# Designing a minibinder against an IS200 family transposase

A histidine on a β-strand sits at the heart of this site on an IS200 family transposase from the Bacteroidota/Chlorobiota group. An 81-residue minibinder lays a strand alongside it and a helix across the neighbouring sheet. All structures and outcomes here are computed predictions, not laboratory measurements.

Target sequence: MPQSLSKVYVHITYSTKDHYPFLDSQIRPRIFEYLGGICKGLESYPIKIGGHIDHVHVLCLLSRKVSQMKLVEELKKQSLNGRKRLSPNIQNFPGKEDMVFFQ

Starting binder: DLLARAARVEVDVGGERWVIILNGDDPYMREFIREALRDMVPGLSERARRELLRGLDRSFELARRRRSRSAEAVVRIRVRQ

Predicted starting complex, target first:
Amino acid sequence: MPQSLSKVYVHITYSTKDHYPFLDSQIRPRIFEYLGGICKGLESYPIKIGGHIDHVHVLCLLSRKVSQMKLVEELKKQSLNGRKRLSPNIQNFPGKEDMVFFQ
Amino acid sequence: DLLARAARVEVDVGGERWVIILNGDDPYMREFIREALRDMVPGLSERARRELLRGLDRSFELARRRRSRSAEAVVRIRVRQ
């Protein structure tokens, strides 16, 4: 009977490829909201999400059903998708289709 | 694997146990974690918060030094509320 299970908080930070400044001040809060939704969908509740022009920070309470690796993989993959959906002129950025936003 | 080289911080705050997995060593990280602590333990005294942050600073430094190695760094912090 578990009576002293630890809470597992995972802080994840990752940057855009070559620190390219894709996360401007207009899109950054919308990306954070999108990432929060991803964490909730993985039952890993977001405590705080932040970052700057070339990186993000995610702190969440990891679900016992989800591995750390799965959480990181989903966040990185979906960050690209979220940016594309939230930026009205993303097609104006050179090479956006070939960019690996995260390292 | 990025998570394989993350720092593992084991924290005891007033009898509650946390494991915080830190991947990365961004200079922004300390302030980010400091702000997040208010939401995790809202009753934490300023003294206890400073003690926790000092312990986290050590784990940030350890993680940075061990990024080229395979072993996970473990830092243990005990904070009296």

That histidine is the target's H11. Each round mutates the template, the best binder so far, and is compared with it.

## Round 1: E16→L/M40→F

What do a new leucine and phenylalanine bring? They are predicted to diminish binding. Binder E16, on the pairing strand, loses the charge behind its salt bridge to target K7, while a rigid ring replaces helix residue M40 against target Y9. No reliable pose emerges to separate the effects.

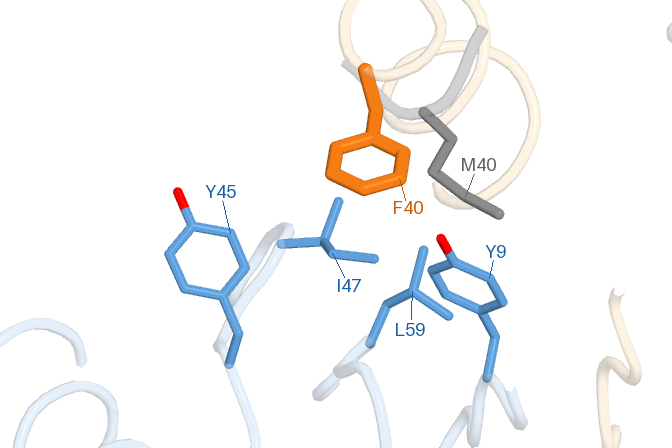
M40→F near target Y9, Y45, I47 and L59, with the old side chain gray, the new orange and target residues blue. These views use one predicted model apiece and draw its polar contacts as dashes; the description keeps to bonds found in a majority of the models.

## Round 2: D1→Y/L22→I/I33→N

How do changes to terminus, strand and helix combine? The modelled interaction gets much weaker, with no dependable pose. Binder D1 has no stable partner, but L22 and I33 both rest on target H11, and I33 reaches target L59. Polar asparagine may suit that surface poorly.

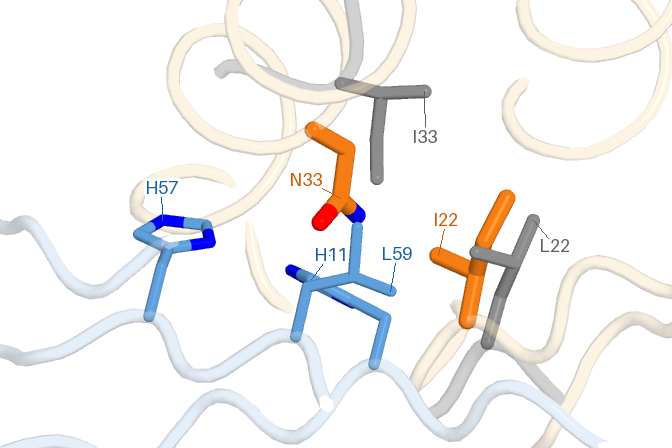
I33→N and L22→I near target H11, H57 and L59, with the variant overlaid on the earlier pose.

## Round 3: D1→K/D26→W

What about replacing two loop aspartates? This is predicted to be very damaging, and the binder's placement becomes uncertain. The template's contacts offer little explanation: D1 holds nothing steadily, and D26 only grazes target H57.

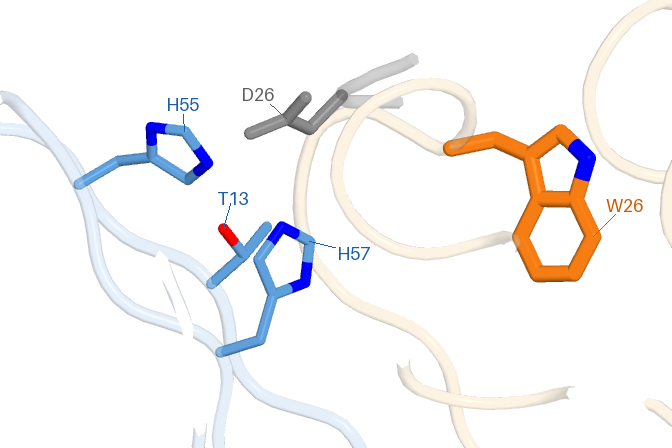
D26→W near target T13, H55 and H57, with the variant overlaid on the earlier pose.

## Round 4: I20→Y/E35→Q

Can the strand take a tyrosine and the helix a glutamine? Predicted binding falls sharply, leaving no trustworthy pose. In the template, I20 leans on target Y9 and E35 on target K48. Either the bulkier ring or the lost charge could be responsible.

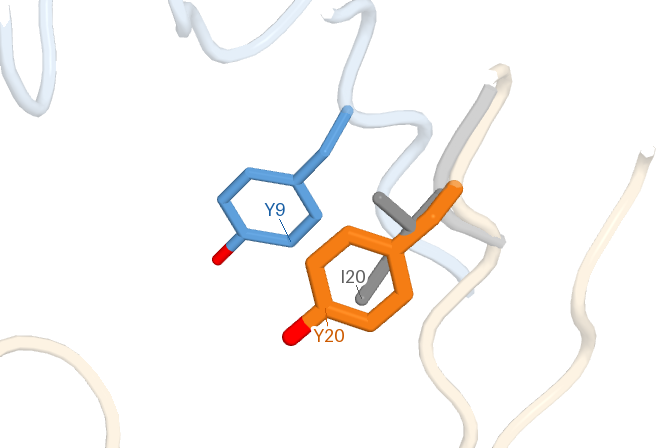
I20→Y beside target Y9.

## Round 5: I20→M/F32→V

What follows from a flexible strand residue and a smaller helix residue? The modelled interaction weakens. Binder F32 spreads across target H11, K48 to G50 and H57 to L59, whereas valine meets only target H55 in a shifted pose. Binder M20 leaves target Y9, and the E16 salt bridge and V19 backbone bond to target K7 disappear. The ring may help hold the binder in position.

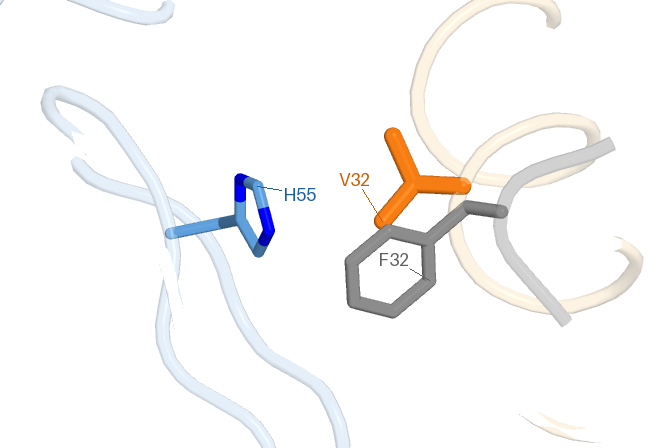
F32→V near target H55, with the old binder overlaid on the new pose.

## Round 6: I20→R/M29→F/D39→F

How do an arginine and two phenylalanines fare? They are predicted to diminish binding greatly, and no convincing pose forms. Arginine puts charge where binder I20 meets target Y9, and a ring replacing M29 might crowd target H11. Binder D39 has no lasting contact to lose.

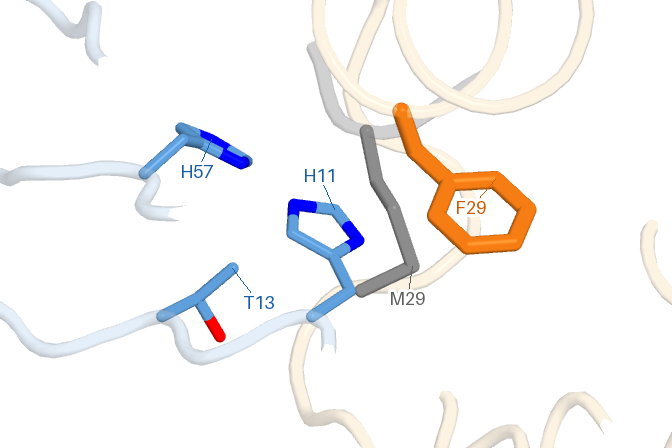
M29→F near target H11, T13 and H57.

## Round 7: Y28→E/M29→S

What happens when the start of the helix turns more polar? The pair is predicted to boost binding and becomes the template. Binder Y28 lies against target G51 and H57; glutamate keeps the H57 contact and hydrogen-bonds to target H55. Serine gives up most of M29's packing on target H11. The new bond plausibly helps, though neither mutation is tested alone.

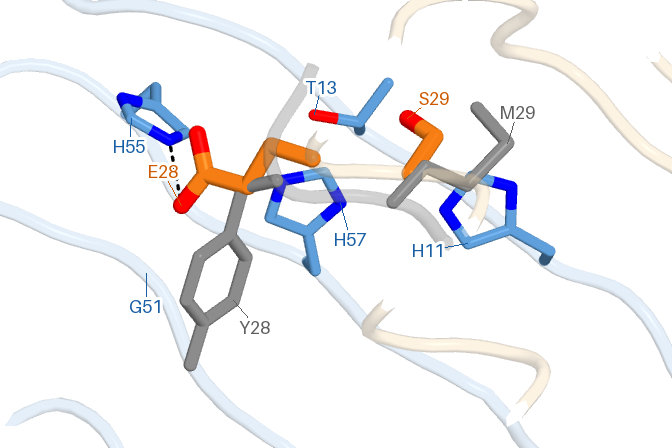
Y28→E and M29→S among target H11, T13, G51, H55 and H57.

## Round 8: I21→V/F32→L

Do smaller hydrophobic residues suffice? The exchange is predicted to be highly damaging, with no reliable pose. Binder I21 fits against target V10 and Q68, and F32 covers a broad patch of sheet. Both replacements probably fill less of that space.

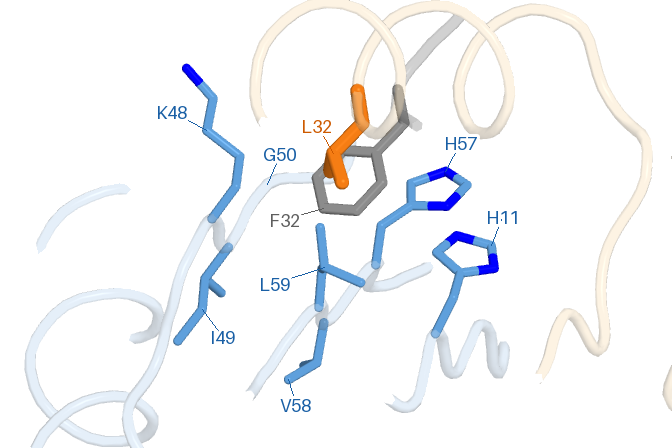
F32→L near target H11, K48, I49, H57 and L59.

## Round 9: L2→K/V19→A/A36→G

What does trimming the strand and helix do, alongside a terminal lysine? The set is predicted to be tolerated, without displacing the template. Binder A19 keeps the backbone bonds to target K7 and Y9 and packs on target L5 and V8. Glycine loosens A36's contact with target K48, and K2 finds no steady partner. Binder E16 trades its salt bridge for a hydrogen bond to target S6, so gains may offset losses.

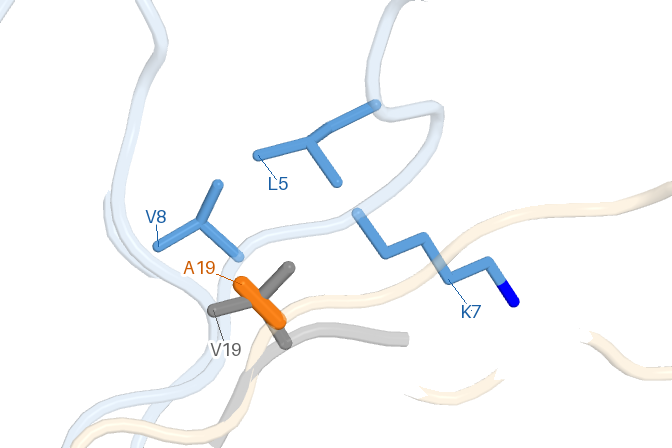
V19→A beside target L5, K7 and V8.

## Round 10: V19→F/I33→D

How about a ring on the strand and an acid on the helix? The modelled interaction becomes far weaker. Binder F19 preserves strand pairing, and D33 hydrogen-bonds to target Y9 and H11 but loses I33's contact with target L59. Those bonds may not repay the cost of burying a charge.

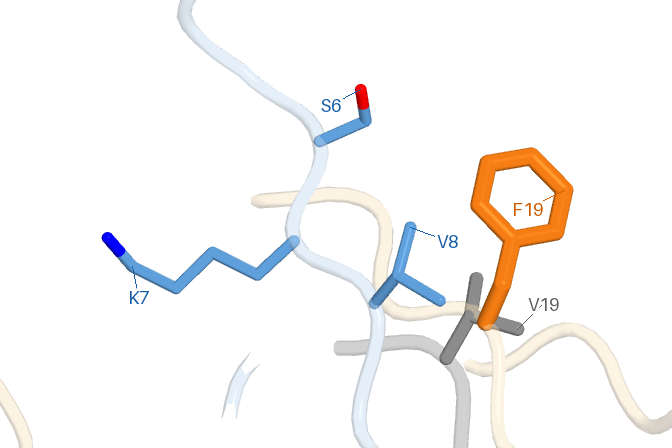
V19→F beside target S6, K7 and V8.

## Round 11: R17→E/E28→A/I33→T

Where does a charge reversal with two shorter side chains lead? Predicted binding drops steeply. Binder E17 gains a hydrogen bond to target S6, but A28 cannot bond to target H55, and T33 only brushes target H11. The helix's losses probably outweigh the strand's gain.

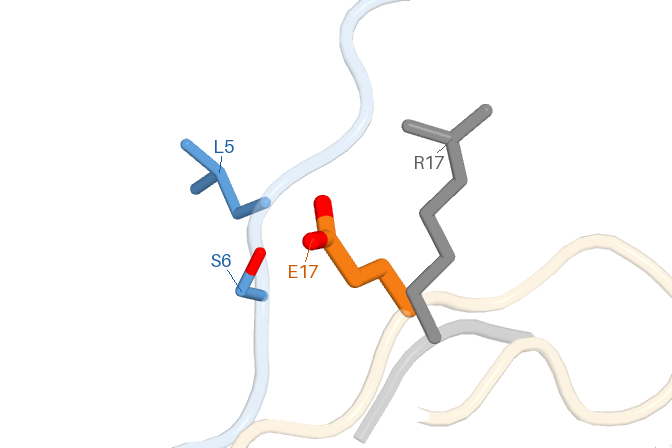
R17→E near target L5 and S6.

## Round 12: R17→K/N23→H/D39→E

What comes of three fairly conservative swaps? Together they are predicted to be advantageous, giving a new template. Binder H23 keeps N23's backbone pairing with target H11, extends it to T13, packs on target I12 and V72, and hydrogen-bonds to target Q68. The longer E39 reaches target Y45 and I47, while binder D26 gains a bond to target T13.

Binder K17 bonds through backbone to target S6 instead of K7, and E16's salt bridge goes. The added contacts seem to compensate, though no single mutation can claim the credit.

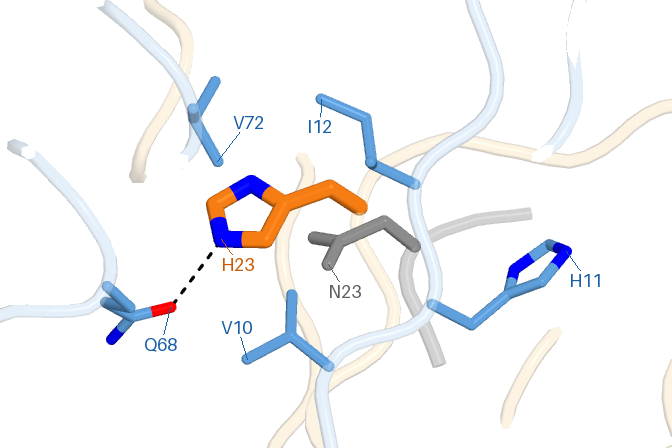
N23→H among target V10, H11, I12, Q68 and V72.

## Round 13: V19→I/I33→R

What is the effect of a larger strand residue and a basic helix residue? The modelled interaction gets weaker. Binder I19 repeats valine's contacts, and R33 adds a hydrogen bond to target H11, but binder D26 loses its bond to target T13. Charge may again be awkward at position 33.

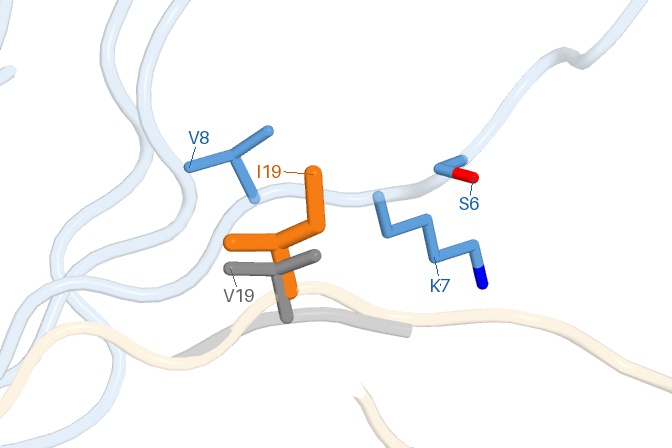
V19→I beside target S6, K7 and V8.

## Round 14: K17→R/V19→I

And the same isoleucine with arginine restored on the strand? This is predicted to diminish binding. Binder R17 loses K17's bond to target S6, and binder L2 slips off target V72. I19 is common to both rounds, but its unchanged contacts reveal no fault.

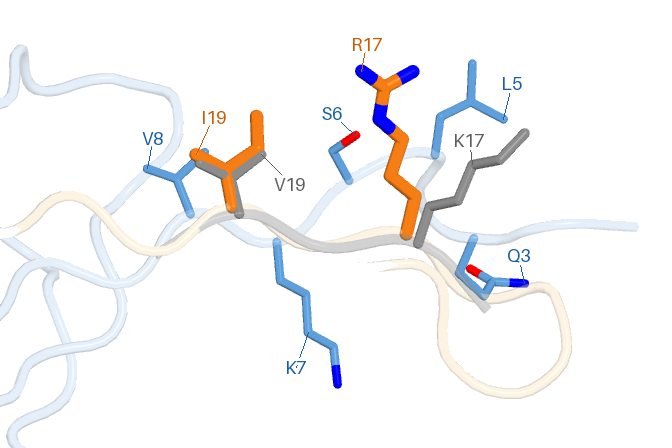
V19→I and K17→R near target Q3, L5, S6, K7 and V8.

## Round 15: F32→N/I33→D/F60→K

Can three hydrophobic residues turn polar? The prediction is severely damaging, with no credible pose. Binder F32 and I33 both cover target H11, and their replacements likely strip away the helix's main nonpolar grip. F60, on the second helix, has no stable target contact.

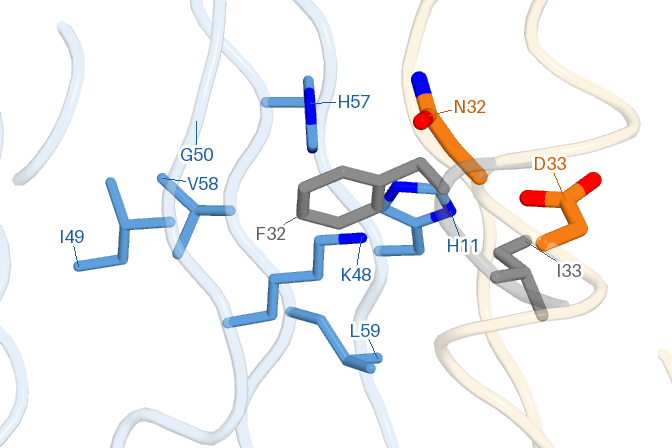
F32→N and I33→D near target H11, K48, I49, H57 and L59.

## Round 16: L3→M/V19→A/I33→V

What if all three replacements stay nonpolar? Modelled binding weakens. Binder M3 adds target Q68 to L3's contact with target M69, and V33 still meets target H11. However, A19 no longer packs on target V8, and binder D26 lets go of target T13. Alanine is tolerated in round 9, so its effect may depend on context.

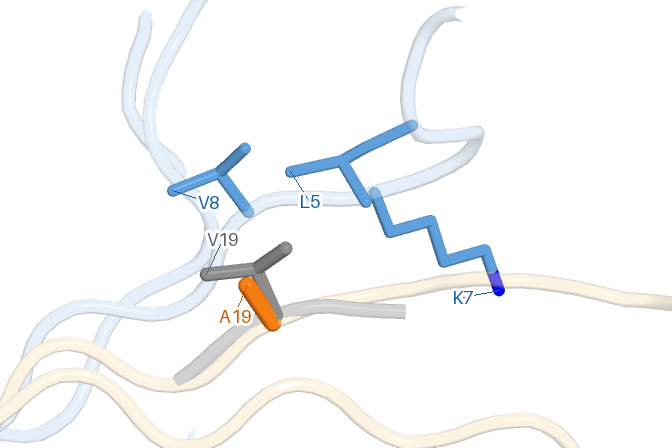
V19→A beside target L5, K7 and V8.

## Round 17: E28→N/E72→V

How does removing two glutamates play out? It is predicted to diminish binding markedly. The shorter, neutral N28 loses the bond to target H55, and binder D26 loses its bond to target T13. Binder E72, in a loop, only skims target Q68, making position 28 the likelier cause.

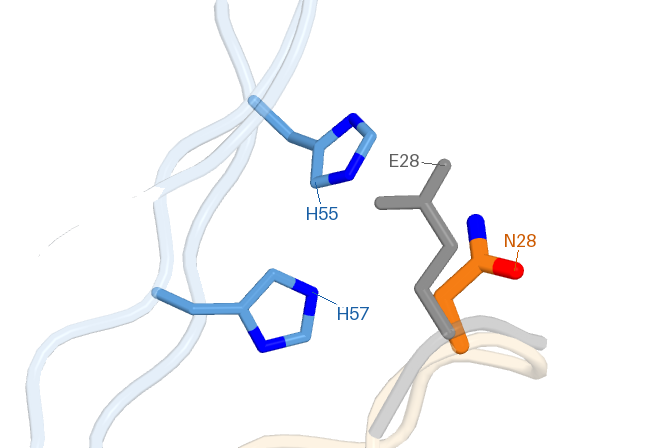
E28→N near target H55 and H57.

## What the target wants

The best design comes from round 12. It carries R17→K/N23→H/Y28→E/M29→S/D39→E and is predicted to bind far better than the start, with a confidently modelled interface.

Final binder: DLLARAARVEVDVGGEKWVIILHGDDPESREFIREALREMVPGLSERARRELLRGLDRSFELARRRRSRSAEAVVRIRVRQ

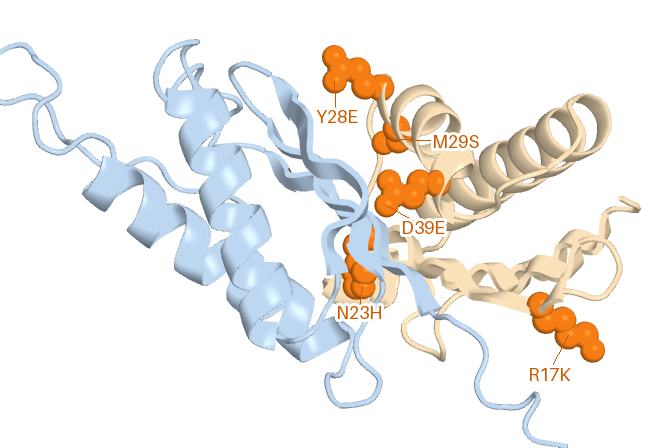
The final complex, with the target pale blue, the binder pale orange and side chains that differ from the start as orange spheres.

The predictions favor a binder strand paired with target K7 to T13. Its V19, I20 and I21 supply medium-sized hydrophobic side chains for target V8, Y9 and V10, while H23 both packs and hydrogen-bonds at the end.

On the helix, they favor aromatic F32 and nonpolar I33 over target H11, with M40 against target Y9 and L59. Acidic binder residues suit the rim: D26 and E28 by target H55, E35 at target K48, and E39 at target Y45.

The mutations to avoid, judged only in combinations, are those that shrink F32, put polar or charged groups at binder position 33, replace I20 or shorten E28. In these models, extra hydrogen bonds do not rescue a design with charge at position 33.